# Designing a minibinder against an HdeA/HdeB family protein

The target is an HdeA/HdeB family protein from Aliiroseovarius.

Target sequence: MRLSTILIAILTATVGRADMIDLDDPAAFCTQMAQAYDWSDNSDAVANCPCSFAGLKDQMTPGMFGITLNWQLDPATLRTNLPEDMTIANFYDTVAPVFGSVEQACGPMR

Starting binder: MKKKKFIEKVVKVFKEVAKKFSIDEKYFEEFFDLFEEELEEEEVDDKEERKKLVKRLIKHFLFYIFIIAGFEDLDELEEELEKELDEVLNQ

In silico complex, binder last:
Amino acid sequence: MRLSTILIAILTATVGRADMIDLDDPAAFCTQMAQAYDWSDNSDAVANCPCSFAGLKDQMTPGMFGITLNWQLDPATLRTNLPEDMTIANFYDTVAPVFGSVEQACGPMR
Amino acid sequence: MKKKKFIEKVVKVFKEVAKKFSIDEKYFEEFFDLFEEELEEEEVDDKEERKKLVKRLIKHFLFYIFIIAGFEDLDELEEELEKELDEVLNQ
């Protein structure tokens, strides 16, 4: 097995796996969000993120919670993470009320 | 108006309105890239089906840019989208 082939396989495997997000660690998720979106000048997003994480977790099944966290980190992953029988439109209709409830309770998620 | 031309006009309106509101073009492109396959399979042969699609797209776009882009002037954006897309629906 060539070394370059192993490195490529490891990188592709780690990018596509939902288990890279710890569903019990809001600080880790919020750090990833702050890095992905450069929240260095967005104190509201930083402050409200743990509250939002907890609210989403409380109102979703673990499967939908994981898909939703991955969507927030990288929207392009949504199509590959959804069950085959769920459309993008159905996902938005399902999660939008939950985000509305969380934003009301925790403040802006910007 | 043929289905393809209708869809093209709808997407163009979203792009032009997003530009008016200074929404970064990358968010517009991400939103419609996610919907591309679903839009191609839509049943939008009559005006009532087209109205339903437009309402759904506005709702989903507002949700997307609120959550992903952090855009908060949703009432003004919704009003402008409704106005411009109503003109497309009546062509």
């Amino acid at each position: 097995m060539r070394l370059s082939t192993i490195l490529i396989a490891i990188l592709t495997a780690t990018v596509g796996r939902a288990d890279m997000i710890d569903l019990d660690d809001p600080a880790a998720f919020c750090t990833q969000m702050a890095q992905a979106y450069d929240w260095s000048d967005n104190s509201d997003a930083v402050a409200n993120c743990p509250c939002s994480f907890a609210g989403l977790k409380d109102q979703m099944t673990p499967g939908m919670f994981g898909i939703t966290l991955n969507w927030q980190l990288d929207p392009a992953t949504l199509r590959t993470n959804l069950p085959e029988d769920m459309t993008i439109a159905n996902f938005y209709d399902t999660v939008a009320p939950v985000f509305g409830s969380v934003e009301q309770a925790c403040g802006p998620m910007r | 108006m043929k289905k393809k031309k209708f869809i093209e006009k709808v997407v163009k309106v979203f792009k032009e309105v997003a530009k008016k509101f200074s929404i970064d073009e990358k968010y517009f492109e991400e939103f419609f890239d996610l919907f591309e396959e679903e839009l191609e399979e839509e049943e939008v042969d009559d005006k009532e089906e087209r109205k339903k699609l437009v309402k759904r797209l506005i709702k989903h776009f507002l949700f997307y840019i609120f959550i992903i882009a952090g855009f908060e002037d949703l009432d003004e954006l919704e009003e402008e989208l409704e106005k411009e897309l109503d003109e497309v629906l009546n062509q």

All structures and outcomes here come from comparing computed models, not from measurements.

## 1. H60S and I67L

In binder helix 3, H60 rests against target A89 and Y92 and hydrogen-bonds to D93, while I67 meets target W71 and F99. This variant ranks lower and is dropped. It has no reliably predicted placement, so lost packing from the small serine is only one possible explanation.

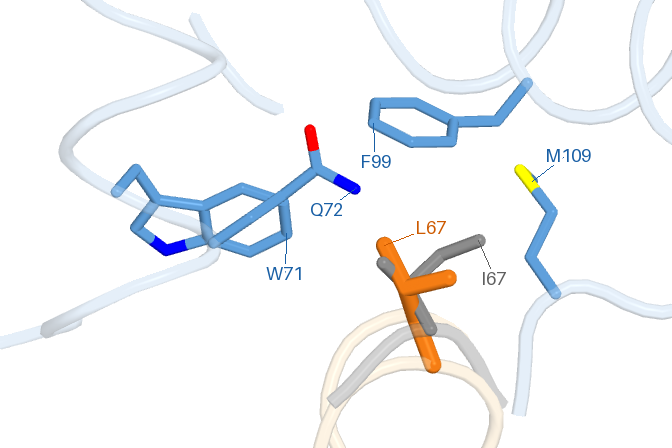
I67L beside target W71, Q72, F99 and M109, with the old side chain gray, the new one orange and target residues blue. Dashes in these pictures mark polar contacts in a single prediction; the text counts only contacts that most of the models share.

## 2. E30K and K59R

Binder E30, in helix 2, grazes target P75, and K59, in helix 3, forms a salt bridge with target D93. The pair ranks lower, so the starting design stays. The modelled complex is too uncertain to show what either replacement does.

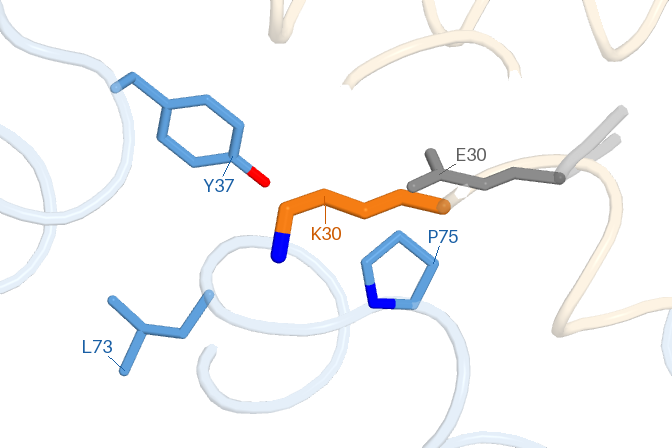
E30K with target Y37, L73 and P75.

## 3. K51R

Binder K51 sits in helix 3 without lasting target contact. The ranking is essentially unchanged, and lysine stays. Arginine finds no partner either, as might be expected when a charge is conserved outside the interface.

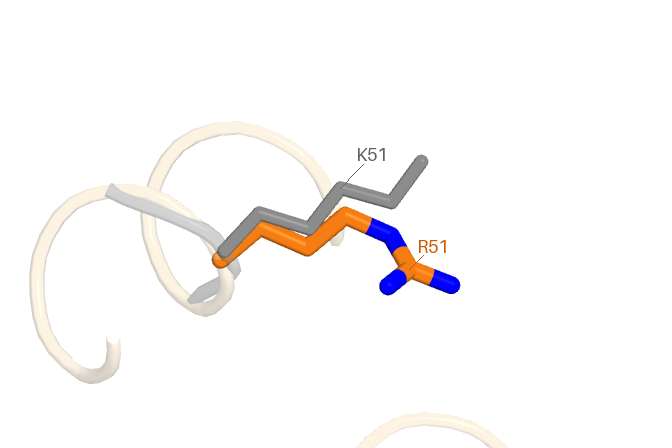
K51R, with no target residue close enough to draw.

## 4. R56Y

R56, in binder helix 3, only brushes target A89. Tyrosine is expected to reduce affinity sharply and is rejected. No dependable binding geometry emerges, and the light original contact does not explain so large a loss.

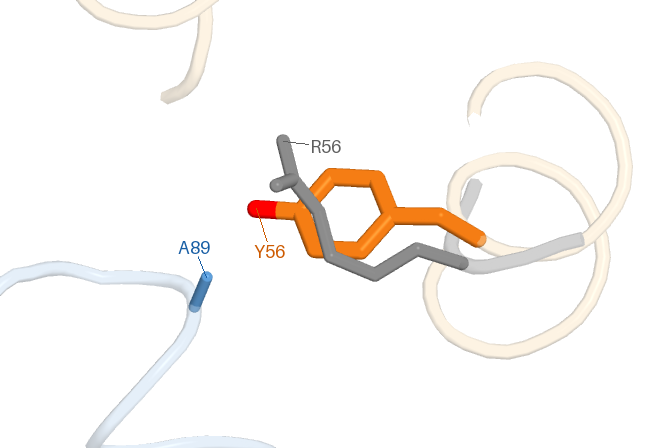
R56Y next to target A89.

## 5. F63I and I68F

In binder helix 3, F63 lies against target W71, Y92, V95, A96 and F99, and I68 against target W71 and P75. The variant ranks lower and is discarded. Its placement is uncertain. Isoleucine may underfill the hydrophobic patch, or the new phenylalanine may crowd its edge.

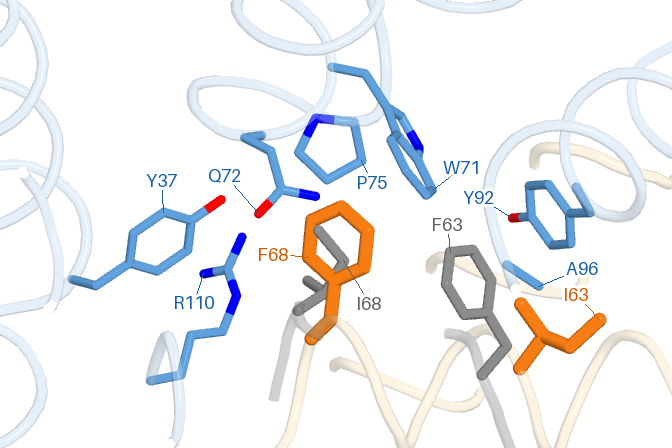
I68F and F63I among target Y37, W71, Q72, P75, Y92, A96 and R110.

## 6. E30D and D33E

Binder E30 and D33, in helix 2, lightly touch target P75 and R79, respectively. Exchanging the acids is expected to reduce affinity, so neither replacement stays. D30 has no stable contact and E33 still skims R79, small differences that leave the loss unexplained.

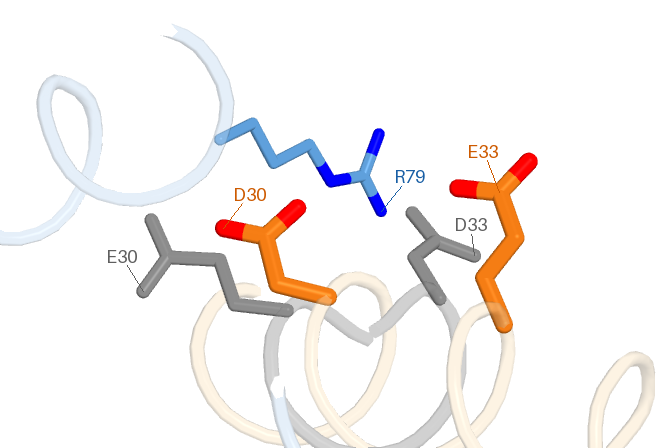
D33E and E30D with target R79, the old binder overlaid on the new pose.

## 7. K59R and I67Y

Binder K59 pairs with target D93, and I67 sits against target W71 and F99. This variant ranks higher and becomes the best design so far.

R59 keeps the salt bridge. Y67 retains the aromatic neighbours, reaches target E103 and M109, hydrogen-bonds to E103 and makes a backbone hydrogen bond with R110. Meanwhile, binder F66 loses its packing against E103, and binder E30 approaches the like-charged target D74. A ring with a polar tip plausibly suits this boundary between hydrophobic and charged surface, though neither replacement is tested alone.

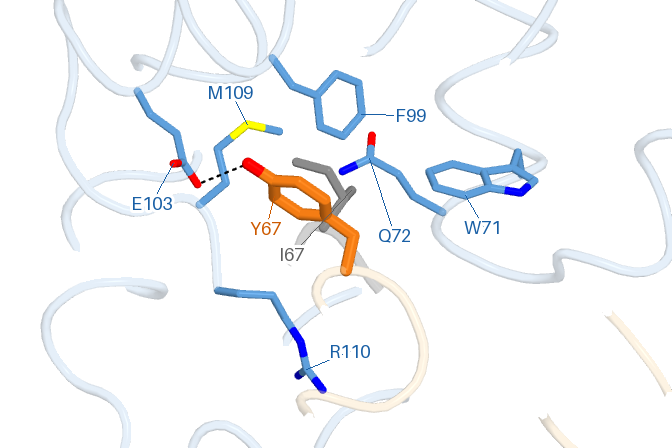
I67Y with target W71, Q72, F99, E103, M109 and R110.

## 8. K55E

K55, in binder helix 3, has no persistent target partner. Glutamate is expected to enhance affinity and is carried forward. It has no partner either, so contacts do not explain the gain. It might ease repulsion within this lysine- and arginine-rich helix.

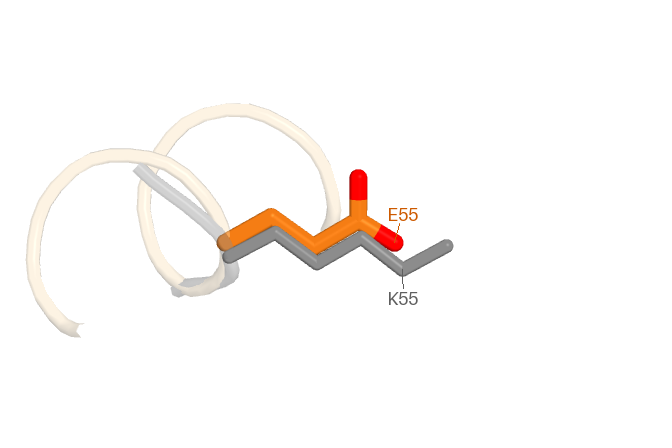
K55E, with no target residue near enough to show.

## 9. H60M and A69R

Binder H60 contacts target A89, Y92 and D93, hydrogen-bonding to the last, while A69 in the same helix grazes target R110. The pair ranks far lower and is dropped.

M60 keeps A89 and Y92 but loses D93, and R69 only skims target Y37 and P75. The missing hydrogen bond, the added bulk and charge at 69, or both could be responsible.

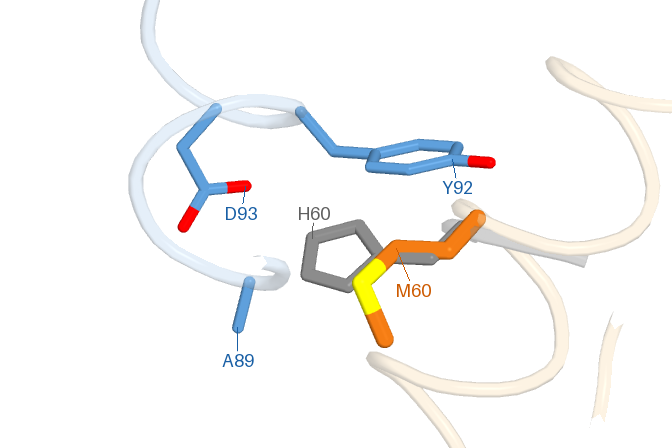
H60M beside target A89, Y92 and D93.

## 10. H60N

Binder H60, which touches target A89, Y92 and D93, is now replaced alone. The variant ranks about level, and histidine stays.

N60 keeps only Y92, while binder L34 gains target P75 and binder Y64 gains target Y92. This extra packing may offset the lost hydrogen bond to D93.

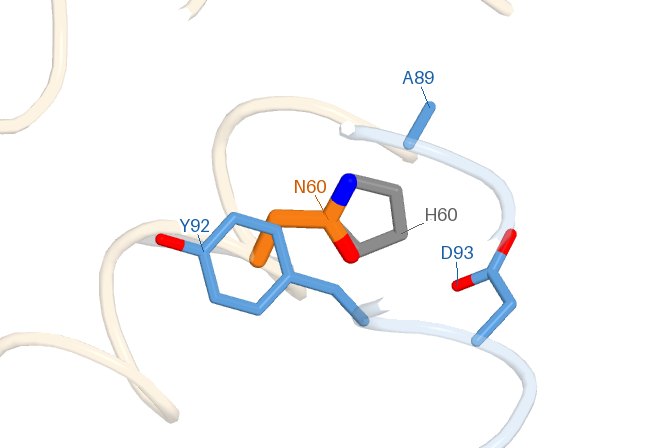
H60N with target A89, Y92 and D93.

## 11. R56K and F63Y

Binder R56 now leans on target A89, and F63 occupies the hydrophobic patch around target W71, Y92 and F99. A large reduction in affinity is expected, and both replacements are rejected. The binder cannot be placed with confidence. Burying a hydroxyl at 63 could be costly, but position 56 has also proved sensitive on its own.

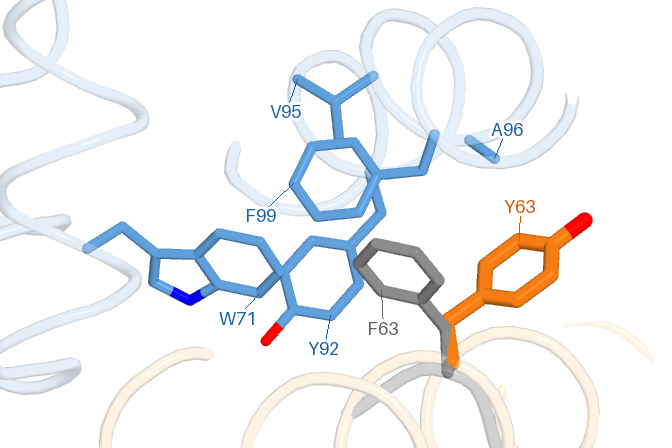
F63Y among target W71, Y92, V95, A96 and F99.

## 12. E38Y

E38, in binder helix 2, sits against target T87 and I88 and hydrogen-bonds to the backbone of I88 and A89. Tyrosine ranks far lower, so glutamate remains.

Y38 touches only A89, and the backbone bonds disappear. The carboxylate probably caps exposed amide groups at the start of a target helix, a job tyrosine does poorly. A new salt bridge from binder R56 to target D93 does not make up the difference.

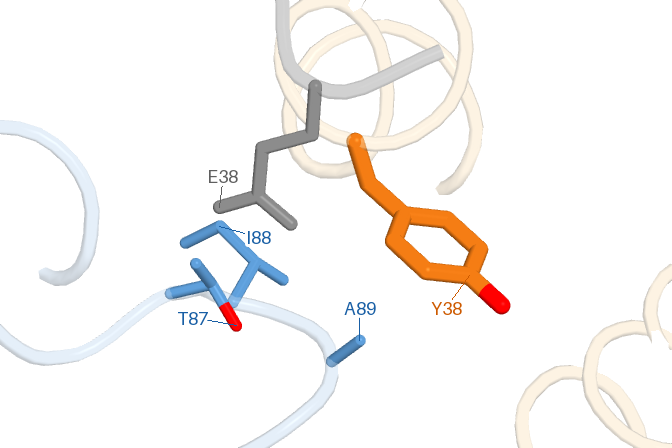
E38Y beside target T87, I88 and A89.

## 13. F35I and H60N

F35, in binder helix 2, covers target I88, A89 and Y92, while H60 meets target A89, Y92 and D93. Together the replacements rank higher, giving a new best design so far.

I35 contacts just I88, and N60 touches Y92 and this time hydrogen-bonds to D93. Binder Y64 gains target Y92, and binder L34 trades target L78 for P75. Since H60N alone is neutral, F35I appears to matter, either by itself or by letting asparagine settle into a better position.

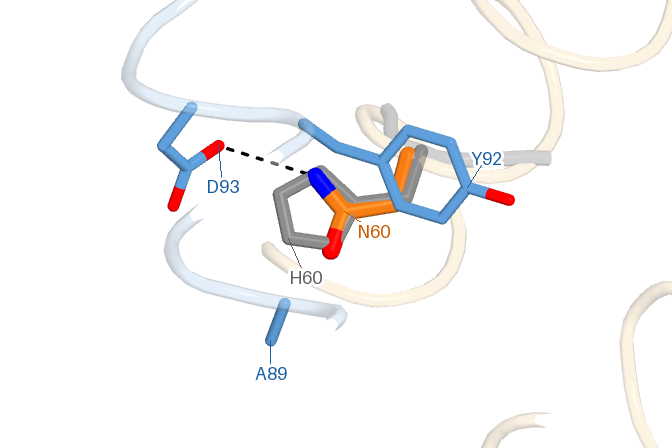
H60N near target A89, Y92 and D93.

## 14. E38D and E40D

Binder E38 holds the target backbone at I88 and A89, whereas E40, also in helix 2, has no regular contact. The variant ranks far lower and is set aside.

D38 keeps the I88 bond and gains a salt bridge to target R79, but loses the A89 bond. D40 remains unengaged. Binder N60 also loses its bond to target D93, and binder Y67 its packing against target W71. The shorter acid at 38 may pull the interface out of alignment, although its effect is not isolated.

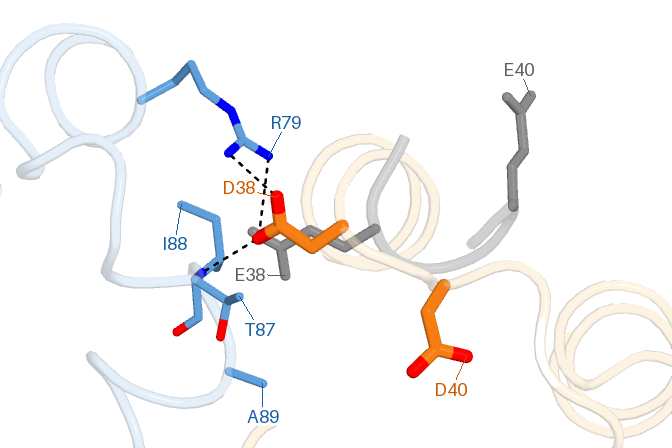
E38D and E40D with target R79, T87, I88 and A89.

## 15. E30L and F66K

Binder E30 touches target P75 near the acidic D74, and F66, in helix 3, brushes target E103 and R110. Predicted affinity hardly moves, and neither replacement is kept.

L30 meets target P75 and A76, and K66 forms a salt bridge with E103. Losses elsewhere may cancel these gains: binder L34 gives up packing against target P75 and R79, and N60 its bond to target D93.

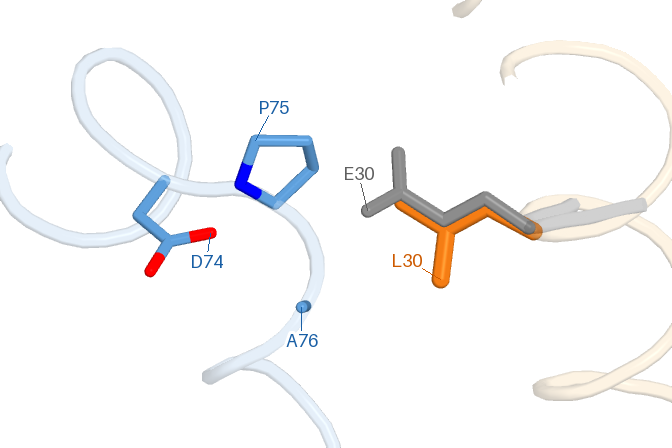
E30L beside target D74, P75 and A76.

## 16. I35Y and Y67W

Binder I35 touches target I88, while Y67 spans target W71, F99, E103 and M109, with hydrogen bonds to E103 and R110. This combination ranks lower and is not adopted.

Y35 reaches target I88, A89 and Y92, as phenylalanine did. W67 contacts target W71, Q72, F99, M109 and R110 but lacks tyrosine's hydrogen bonds, and binder N60 loses its bond to target D93. Larger rings seem a poor trade for those polar interactions.

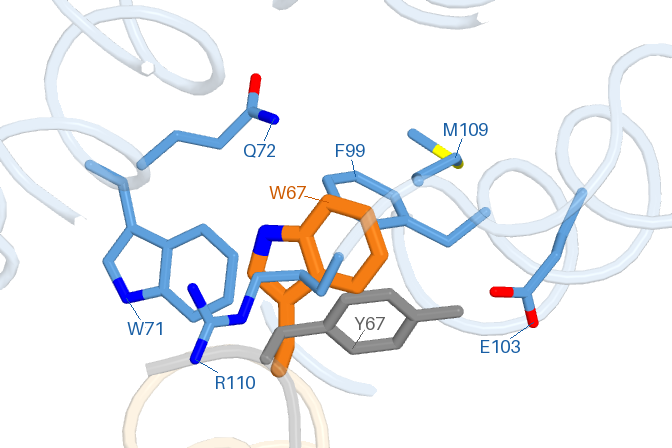
Y67W with target W71, Q72, F99, E103, M109 and R110.

## 17. K15E and E30L

K15, in binder helix 1, makes no sustained contact, and E30 lies against target P75 near D74. The ranking is about the same, so both original residues stay.

E15 finds no partner, while L30 again meets target P75 and A76 as binder L34 loses P75. This second neutral result suggests that repulsion from target D74 is not a major limitation.

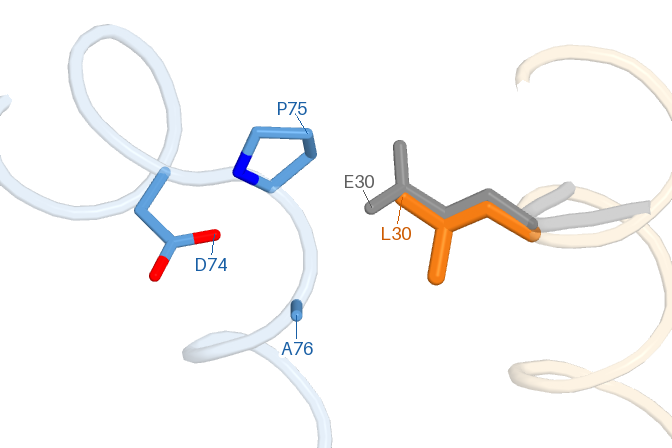
E30L with target D74, P75 and A76.

## 18. D73G

D73 lies in a binder loop with no consistent target contact. Glycine is expected to reduce affinity and is rejected. It makes no contact either, so the interface offers no explanation, though a more flexible loop is a possibility.

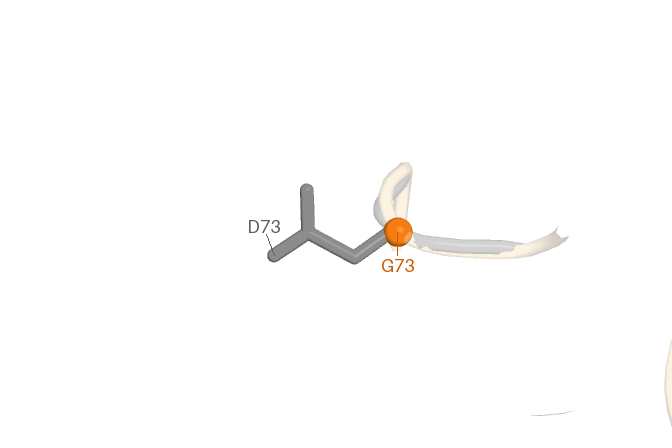
D73G, with no target residue within drawing range.

## 19. L34K and F63W

L34, in binder helix 2, nestles against target P75, R79 and I88, and F63 fills the patch around target W71, Y92 and F99. The variant ranks far lower and is discarded. Without a trustworthy model of the complex, the cause is uncertain: lysine puts positive charge near R79, and tryptophan may be too large.

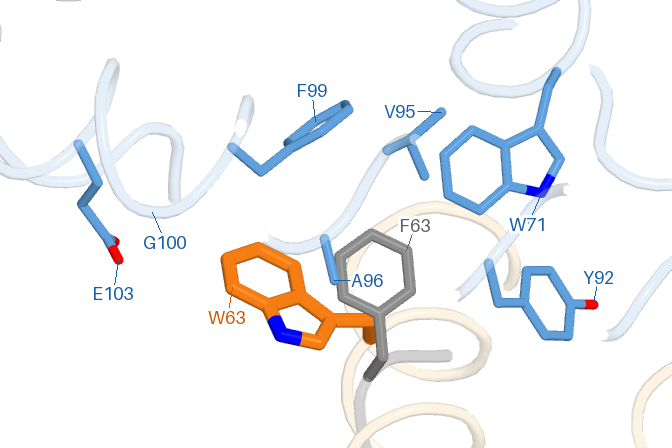
F63W among target W71, Y92, V95, A96, F99, G100 and E103.

## What this target wants from a binder

The best design overall is variant 13, carrying F35I, K55E, K59R, H60N and I67Y. It ranks far higher than the start and has a confidently predicted interface.

Final binder: MKKKKFIEKVVKVFKEVAKKFSIDEKYFEEFFDLIEEELEEEEVDDKEERKKLVERLIRNFLFYIFYIAGFEDLDELEEELEKELDEVLNQ

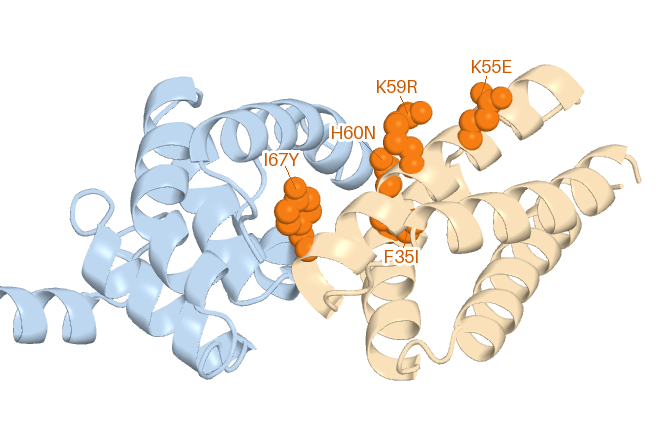
The final complex, with the target pale blue, the binder pale orange and side chains that differ from the start as orange spheres.

The predictions favor a hydrophobic centre with well-placed polar groups around it. Binder F63 covers target W71, Y92, V95, A96 and F99, flanked by binder I68 and by Y67, whose hydroxyl can reach target E103. In helix 2, they favor aliphatic L34 and I35 against target I88, and a glutamate at 38 to bond with the target backbone at I88 and A89. Binder R59 and N60 supply positive and polar partners for target D93. Arginine at binder position 56, glutamate at 55 and aspartate at 73 are also preferred, for reasons the contacts do not reveal.

The clearest replacements to avoid are tyrosine at 38 or 56 and glycine at 73. Every variant that alters F63, shortens E38, charges L34 or enlarges Y67 also ranks lower, although each carries a second replacement that may share the blame.